Mutating a minibinder against a Dokdonia DUF6973 protein

The target is a DUF6973 domain-containing protein from Dokdonia: MNVWAVVKSMDFKQLWSLFWLSARHPRFVIPTIRGTRKTVAICNKHYGKKQHLNGPENAFRHALWNMLIVHLSVRRGLPLQRSLAWAKRFTDLHEDFSPNAPLERAMDLHNNRVGRDLITSLCGQDEEQLVTQLLEMVPLSRKRTSLKEIQPCDTILVHLE

The starting design is an 85-residue minibinder: SEEFEEELEEIKEELKDVYKELKKELKKEFKKAIEEFLKTGDEEELEKGMLKAISKAVGENPEKTGVLPLVVIEVLEELKEEFEQ

Here is the predicted structure of the unmutated complex.
């Protein structure tokens, strides 16, 4: 029995998508890694471990993450619309690997999109201004208890707590 | 492009601990899944075991997602050598 034939036949579609996405668009790799590390640092400073729960702090982390990936990509000369599409594809793939319940996943995808929408309107601001603007949204975030309550047209951060 | 390669090498060094941690966990779990497959021949359980291992090892850490394809490739190459001896 050849285990490697079995492994080769396995559906690694998410890994394959991530590999090809990175290979076809290498200029996005560096701003993605930098944006991710900066998001972690900022969230550790402001919220510590609360960023990993299901409250407004987690909503902030997901939105900031998308904002900083896009912001740093644009600052390196990448077009805004391509940077938004990249951030969506990369963060969607990350959520596909996360061991989250459906409602938690929907919350994370929603807050990722809010961050992408916000950076679109805040083009040209520096990192400190972006963080300040997003921090002002955290107390306005709304609790959601079902998938139906997470509306694609909403412009607010959402959480489960 | 020389600047790009140098910057990428700096990032690889910064993430080496994340890479090593992910590799250690995935190699352990993939090895267990392969050993169970060699006993049972259950292809679906091998696939489920490996995907579950990836999901567990990555967790909610986006830095691990970024290095995941490279780590998986390296782990599978190492395990292939170990099992084909």

All structures and binding effects here come from computation, and none has been measured.

Is the predicted effect of T65M with L68A on affinity enhancing, neutral or detrimental? Detrimental. In the binder's third helix, Thr65 hydrogen bonds to target His94, while Leu68 rests against target Leu15 and Phe97. Methionine reaches more of the target, adding Phe90, Leu93 and Phe97, but gives up the hydrogen bond, and alanine keeps no steady contact. Either loss could be responsible, and the starting design remains the running best.

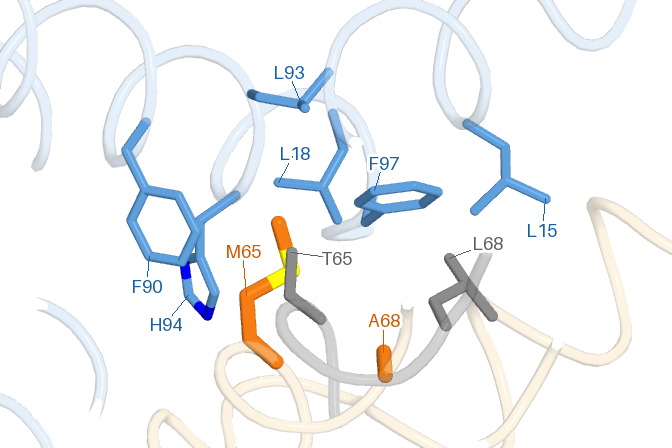
T65M and L68A near target Leu15, Phe90, His94 and Phe97, with old side chains gray, new ones orange and target residues blue. Each close-up shows one of several predicted models, with close polar atoms joined by dashes; the text goes by what most predictions agree on, which may be fewer bonds.

Does N61Y strengthen or weaken the modelled complex? It weakens it. Asn61, in a binder loop, only grazes target His94. Tyrosine settles against target His52, but the salt bridge between binder Glu63 and target Arg37 disappears. Fitting the large ring may disturb its neighbors, and the mutation is dropped.

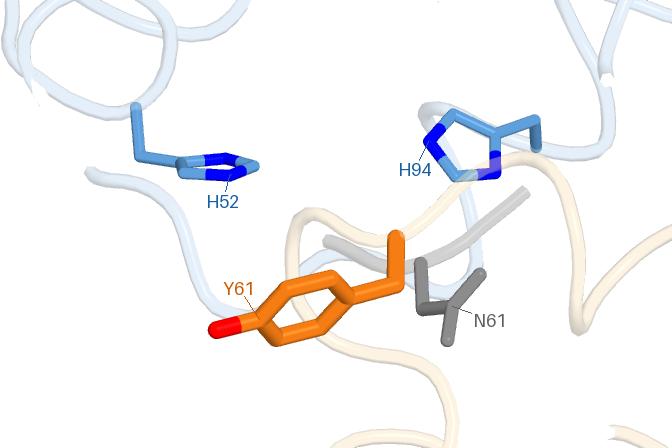
N61Y with target His52 and His94.

If the mutant with E43D and V72T were made, would it be expected to lose its grip? No, its predicted grip stays about the same. Position 43, in the binder's second helix, still touches target Val6, and position 72, in the third, still touches target Leu15. Both replacements resemble the originals in shape, which may be why they are tolerated. Neither is kept.

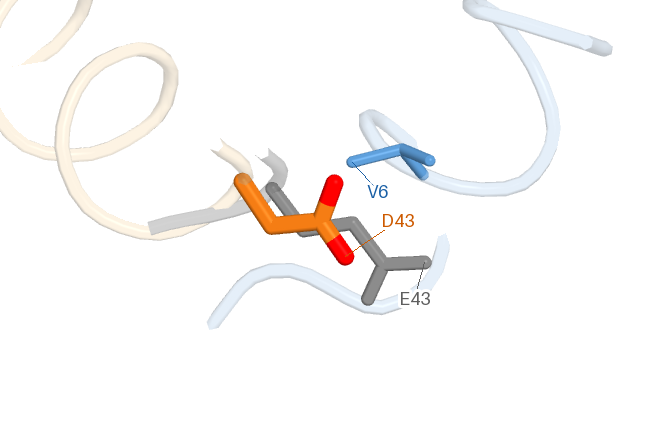
E43D beside target Val6.

Would ordering G66M be expected to give a better binder? Yes, the prediction is a better binder. Gly66, in the binder's third helix, has no side chain and scarcely reaches target Phe90. Methionine lies against target Thr32, Ile33, Thr36 and Phe90. Filling this largely nonpolar space, with a residue that also suits a helix better, seems to outweigh losses elsewhere, including binder Glu47's hydrogen bond to the backbone of target Asp11. This mutant becomes the running best.

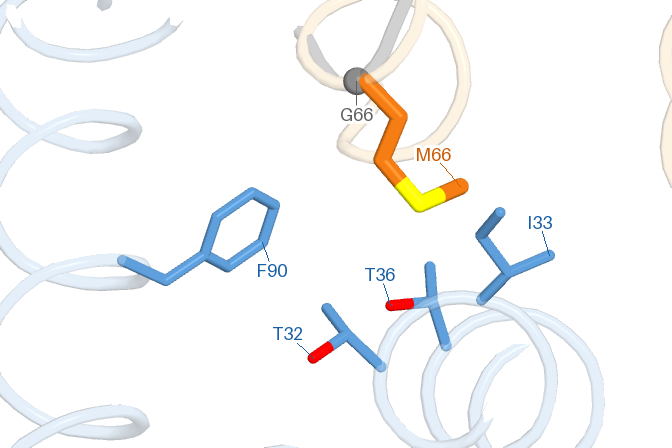
G66M among target Thr32, Ile33, Thr36 and Phe90.

Is the mutant adding L51Q and E63L predicted to bind better than the running best, worse, or the same? Far better. In the binder's third helix, Leu63 trades glutamate's salt bridge with target Arg37 for contact with target Ile33 and Thr36. In the second, Gln51 gives up leucine's contact with target Phe12 and merely brushes Asp11. The first helix changes partners too: binder Glu10 and Ile11 engage target Arg37, and binder Glu7 leaves target Ile30 and Arg76 for Arg34.

A larger nonpolar patch beside binder Met66 is a plausible explanation, although neither mutation is tested alone. Both are carried forward with G66M.

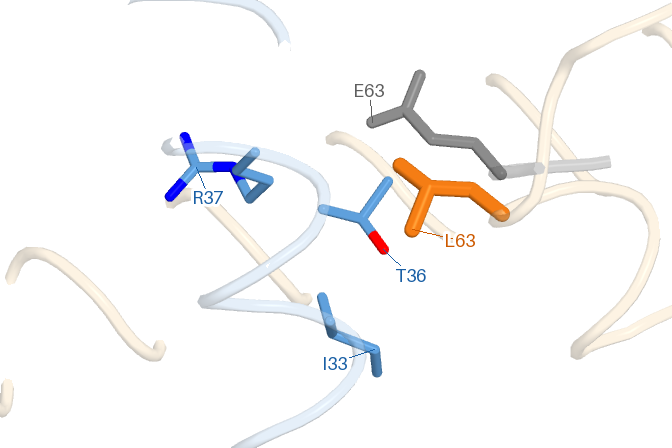
E63L with target Ile33, Thr36 and Arg37.

How should S55K with E60K be classed for computed affinity: enhancing, neutral or detrimental? Detrimental. Ser55, in the binder's second helix, hydrogen bonds to the backbone of target Phe97, and Glu60, in the following loop, forms a salt bridge with target Arg61. The lysines lose these interactions and only skim the surface. Putting a positive charge where an arginine's partner used to be is a likely cost, and the pair is discarded.

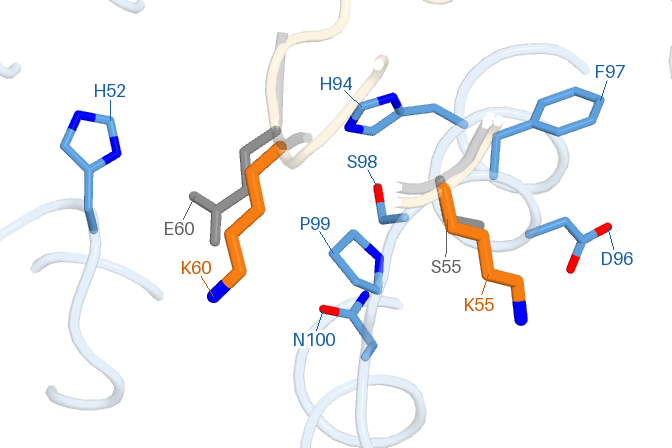
S55K and E60K near target His52, His94, Phe97 and Ser98.

Does E43P with S55K strengthen or weaken the predicted complex? It does neither to any clear degree, so the running best stands. Pro43, in the binder's second helix, keeps the contact with target Val6 and adds Met1. Binder Lys55 again loses serine's hydrogen bond, but now leans on target Phe97 and Pro99. This points toward E60K as the previous mutant's problem, though proline could be masking a cost of S55K.

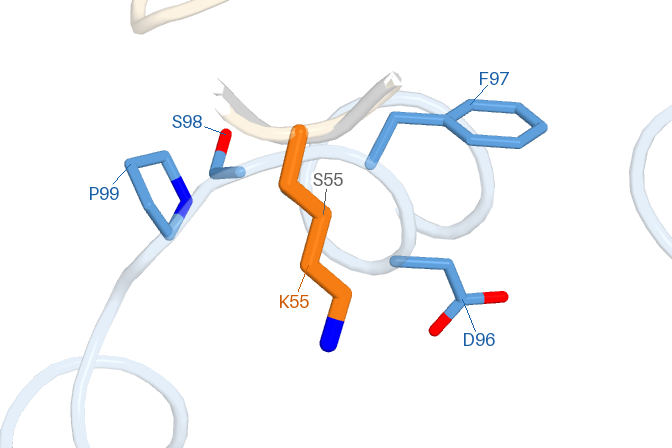
S55K alongside target Asp96, Phe97, Ser98 and Pro99.

Would a mutant carrying E7Q and E60K lose its modelled grip on the target? Yes, it is predicted to loosen greatly. Glu7, in the binder's first helix, forms salt bridges with target Arg34 and Arg37, whereas neutral glutamine hardly touches Arg34. Binder Lys60 again forfeits the bridge to target Arg61. Removing acidic partners from separate basic sites probably explains the drop, and neither mutation is kept.

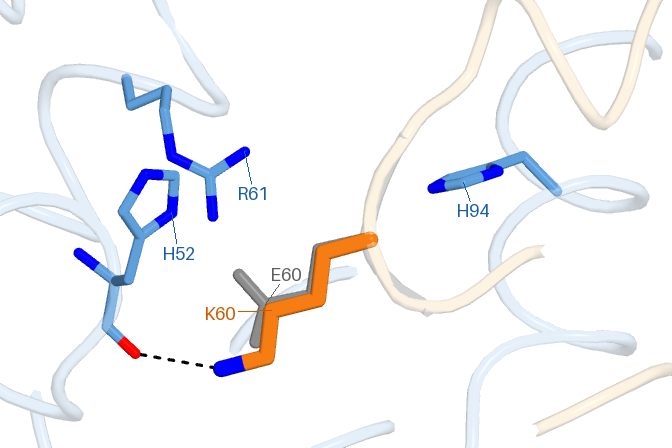
E60K with target His52, Arg61 and His94.

Would choosing T65F give a better predicted binder than the running best? No, a far worse one. Binder Thr65 touches target Phe90 and hydrogen bonds to His94. Phenylalanine also reaches target Leu18, Leu93 and Phe97, but cannot make that bond. Nearby, binder Pro62 loses target His94, and binder Glu60 loses target Arg61. As with methionine earlier, a bigger side chain touches more in a mutant that fares worse, suggesting that the site favors a small hydrogen-bonding residue.

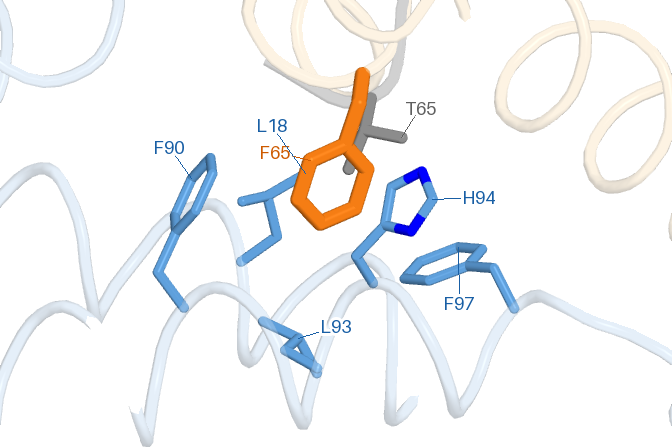
T65F among target Leu18, Phe90, Leu93, His94 and Phe97.

With P62E and T65F together, is computed binding better, worse or the same? Far worse. Pro62, in the binder's third helix, nestles against target Thr36, Trp65 and His94. Glutamate gains a salt bridge with target Arg61 but lets go of Thr36, while binder Phe65 again lacks the hydrogen bond to target His94. The new bridge does not rescue T65F, and both mutations are left behind.

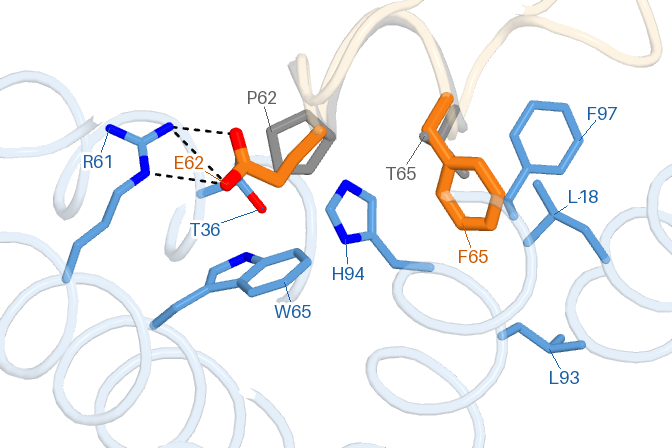
P62E and T65F near target Thr36, Arg61, Trp65, His94 and Phe97.

Is P62E alone enhancing, neutral or detrimental for predicted affinity? Strongly detrimental. Binder Glu62 again leaves target Thr36 and pairs with Arg61, and this time binder Glu60 loses its own bridge to that arginine. Proline's rigid, nonpolar ring probably both fits the aromatic surface and steadies the start of the helix, which a flexible, charged side chain would do poorly. Proline stays.

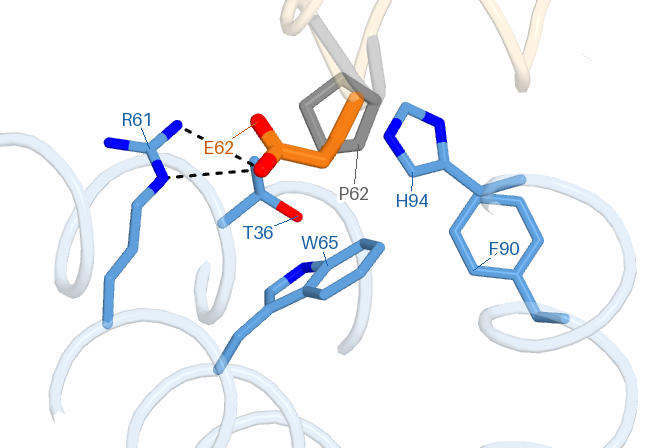
P62E with target Thr36, Arg61, Trp65 and His94.

Do F37Y and S55V strengthen or weaken the modelled complex? They weaken it greatly. Phe37, in the binder's first helix, touches target Met1 and Val3, and tyrosine retains only Val3. Binder Val55 meets target Pro99 but has no hydroxyl to bond with the backbone of Phe97. Binder Glu10 also switches from target Arg37 to Arg34. The blame cannot be assigned to either mutation, and both are dropped.

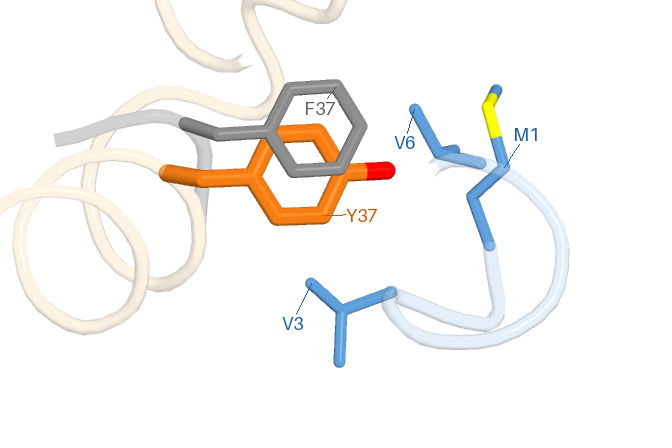
F37Y beside target Met1, Val3 and Val6.

If E7Q were made by itself, would the binder be expected to lose its grip? Yes, its computed grip loosens sharply. Binder Gln7 still lies against target Arg34 and hydrogen bonds to it, but the salt bridges to Arg34 and Arg37 are gone. Binder Leu8 and Ile11 also lose contact with target Ile30 and Arg37, respectively. Glutamine is nearly the same size as glutamate, so the missing charge is the likely cause. E7Q could therefore account for the large drop in its earlier pairing with E60K.

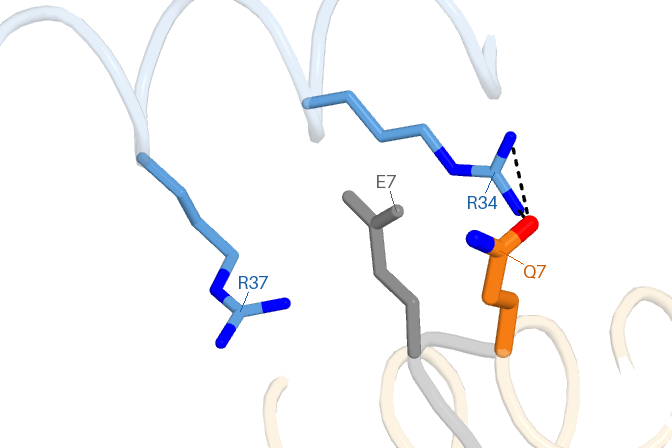
E7Q with target Arg34 and Arg37.

Would ordering L15A be expected to yield a better binder? No, the prediction is a far worse one. The binder's Leu15, in its first helix, sits against target Ile33. Alanine falls short of it and only grazes target Arg37. With no other contact changes apparent, the likely cost is less nonpolar cover over Ile33, so leucine stays.

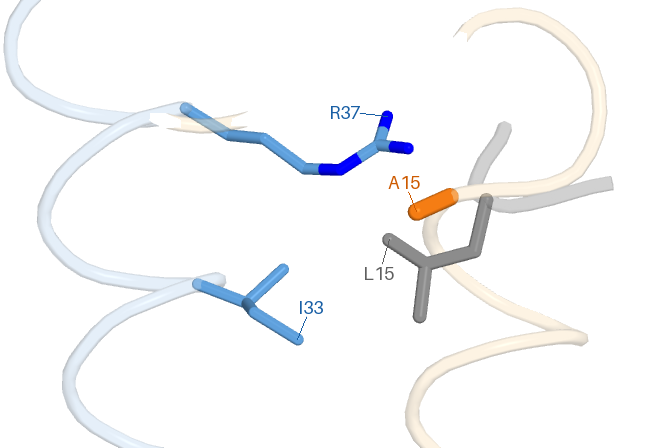
L15A near target Ile33 and Arg37.

Is the mutant with L68F and L79E better, worse or the same in predicted binding? Far worse. Both positions lie in the binder's third helix. Phe68 touches target Leu15 and Phe97, as leucine does, and Glu79 meets target Trp4, which leucine scarcely reaches. These local contacts do not explain the result. Distant losses, including binder Glu60's bridge to target Arg61, may reflect a shifted fit. Neither mutation is retained.

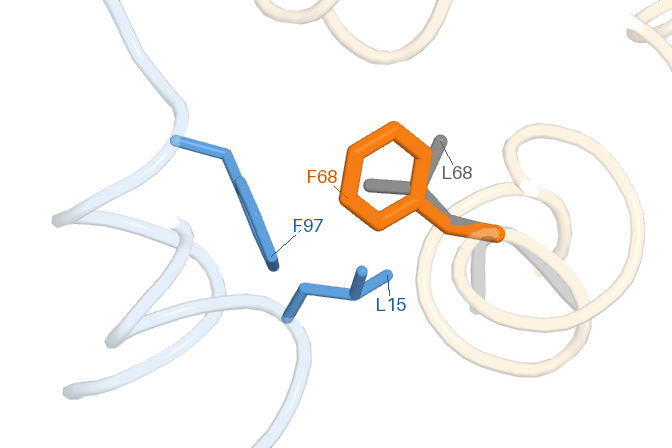
L68F with target Leu15 and Phe97.

Does E7W count as enhancing, neutral or detrimental for modelled affinity? Strongly detrimental. Binder Trp7 abandons target Arg34 and Arg37 for a patch formed by Phe19, Ser22, Ala23, Pro26 and Val29. The first helix's other contacts shift as well, with binder Glu10 losing target Arg37 and binder Ile11 losing target Ile33. As with glutamine, losing the negative charge seems costly, and the new nonpolar contacts do not make up for it.

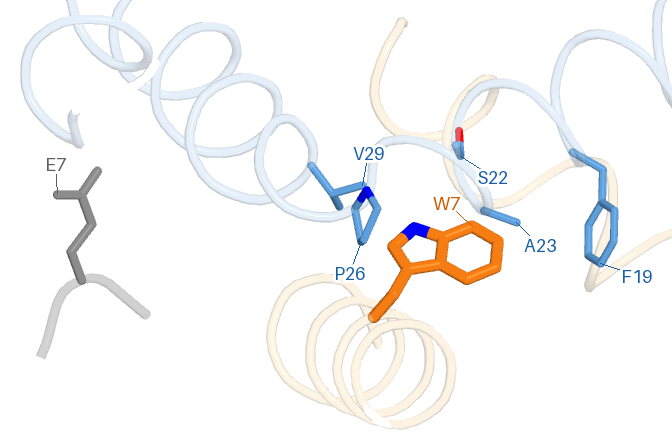
E7W, with the old binder overlaid on the new pose, near target Phe19, Ser22, Ala23, Pro26 and Val29.

The best design overall carries L51Q, E63L and G66M, and is predicted to bind far better than the start: SEEFEEELEEIKEELKDVYKELKKELKKEFKKAIEEFLKTGDEEELEKGMQKAISKAVGENPLKTMVLPLVVIEVLEELKEEFEQ

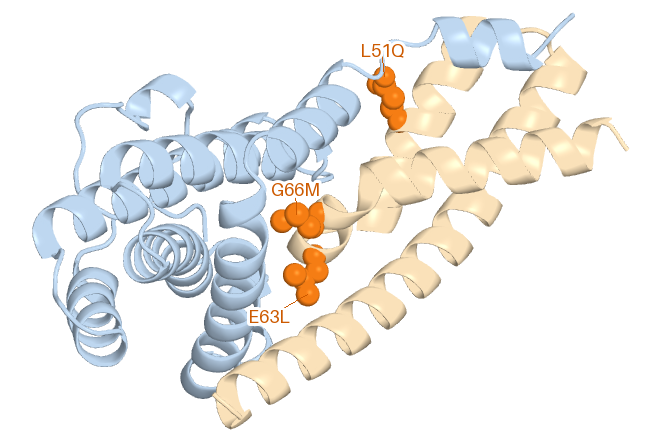
The whole final complex, with the target pale blue, the binder pale orange and the side chains that differ from the start as orange spheres.

For this target, the predictions favor nonpolar cover around its Ile33, Thr36 and Phe90. Binder Met66 gives the only gain traced to a single mutation, and binder Ile11, Leu15 and Leu63 join it around target Ile33. Beside this patch, they favor acidic partners for the target's arginines: binder Glu7 for Arg34 and Arg37, accompanied by Glu10 and Glu14, and, less certainly, binder Glu60 for target Arg61.

Near target His94, compact residues fare best, with proline at binder position 62 and a hydrogen-bonding threonine at 65. Binder Phe37 and Leu68 supply further nonpolar contact and seem worth keeping, though each is changed only in paired mutations. Binder positions 43 and 72 appear more forgiving.

The predictions argue against removing the charge at binder position 7, shortening its Leu15, making position 62 acidic or putting a bulky residue at 65. They favor filling empty nonpolar space while preserving the bond to target His94 and keeping target Arg34, Arg37 and Arg61 paired.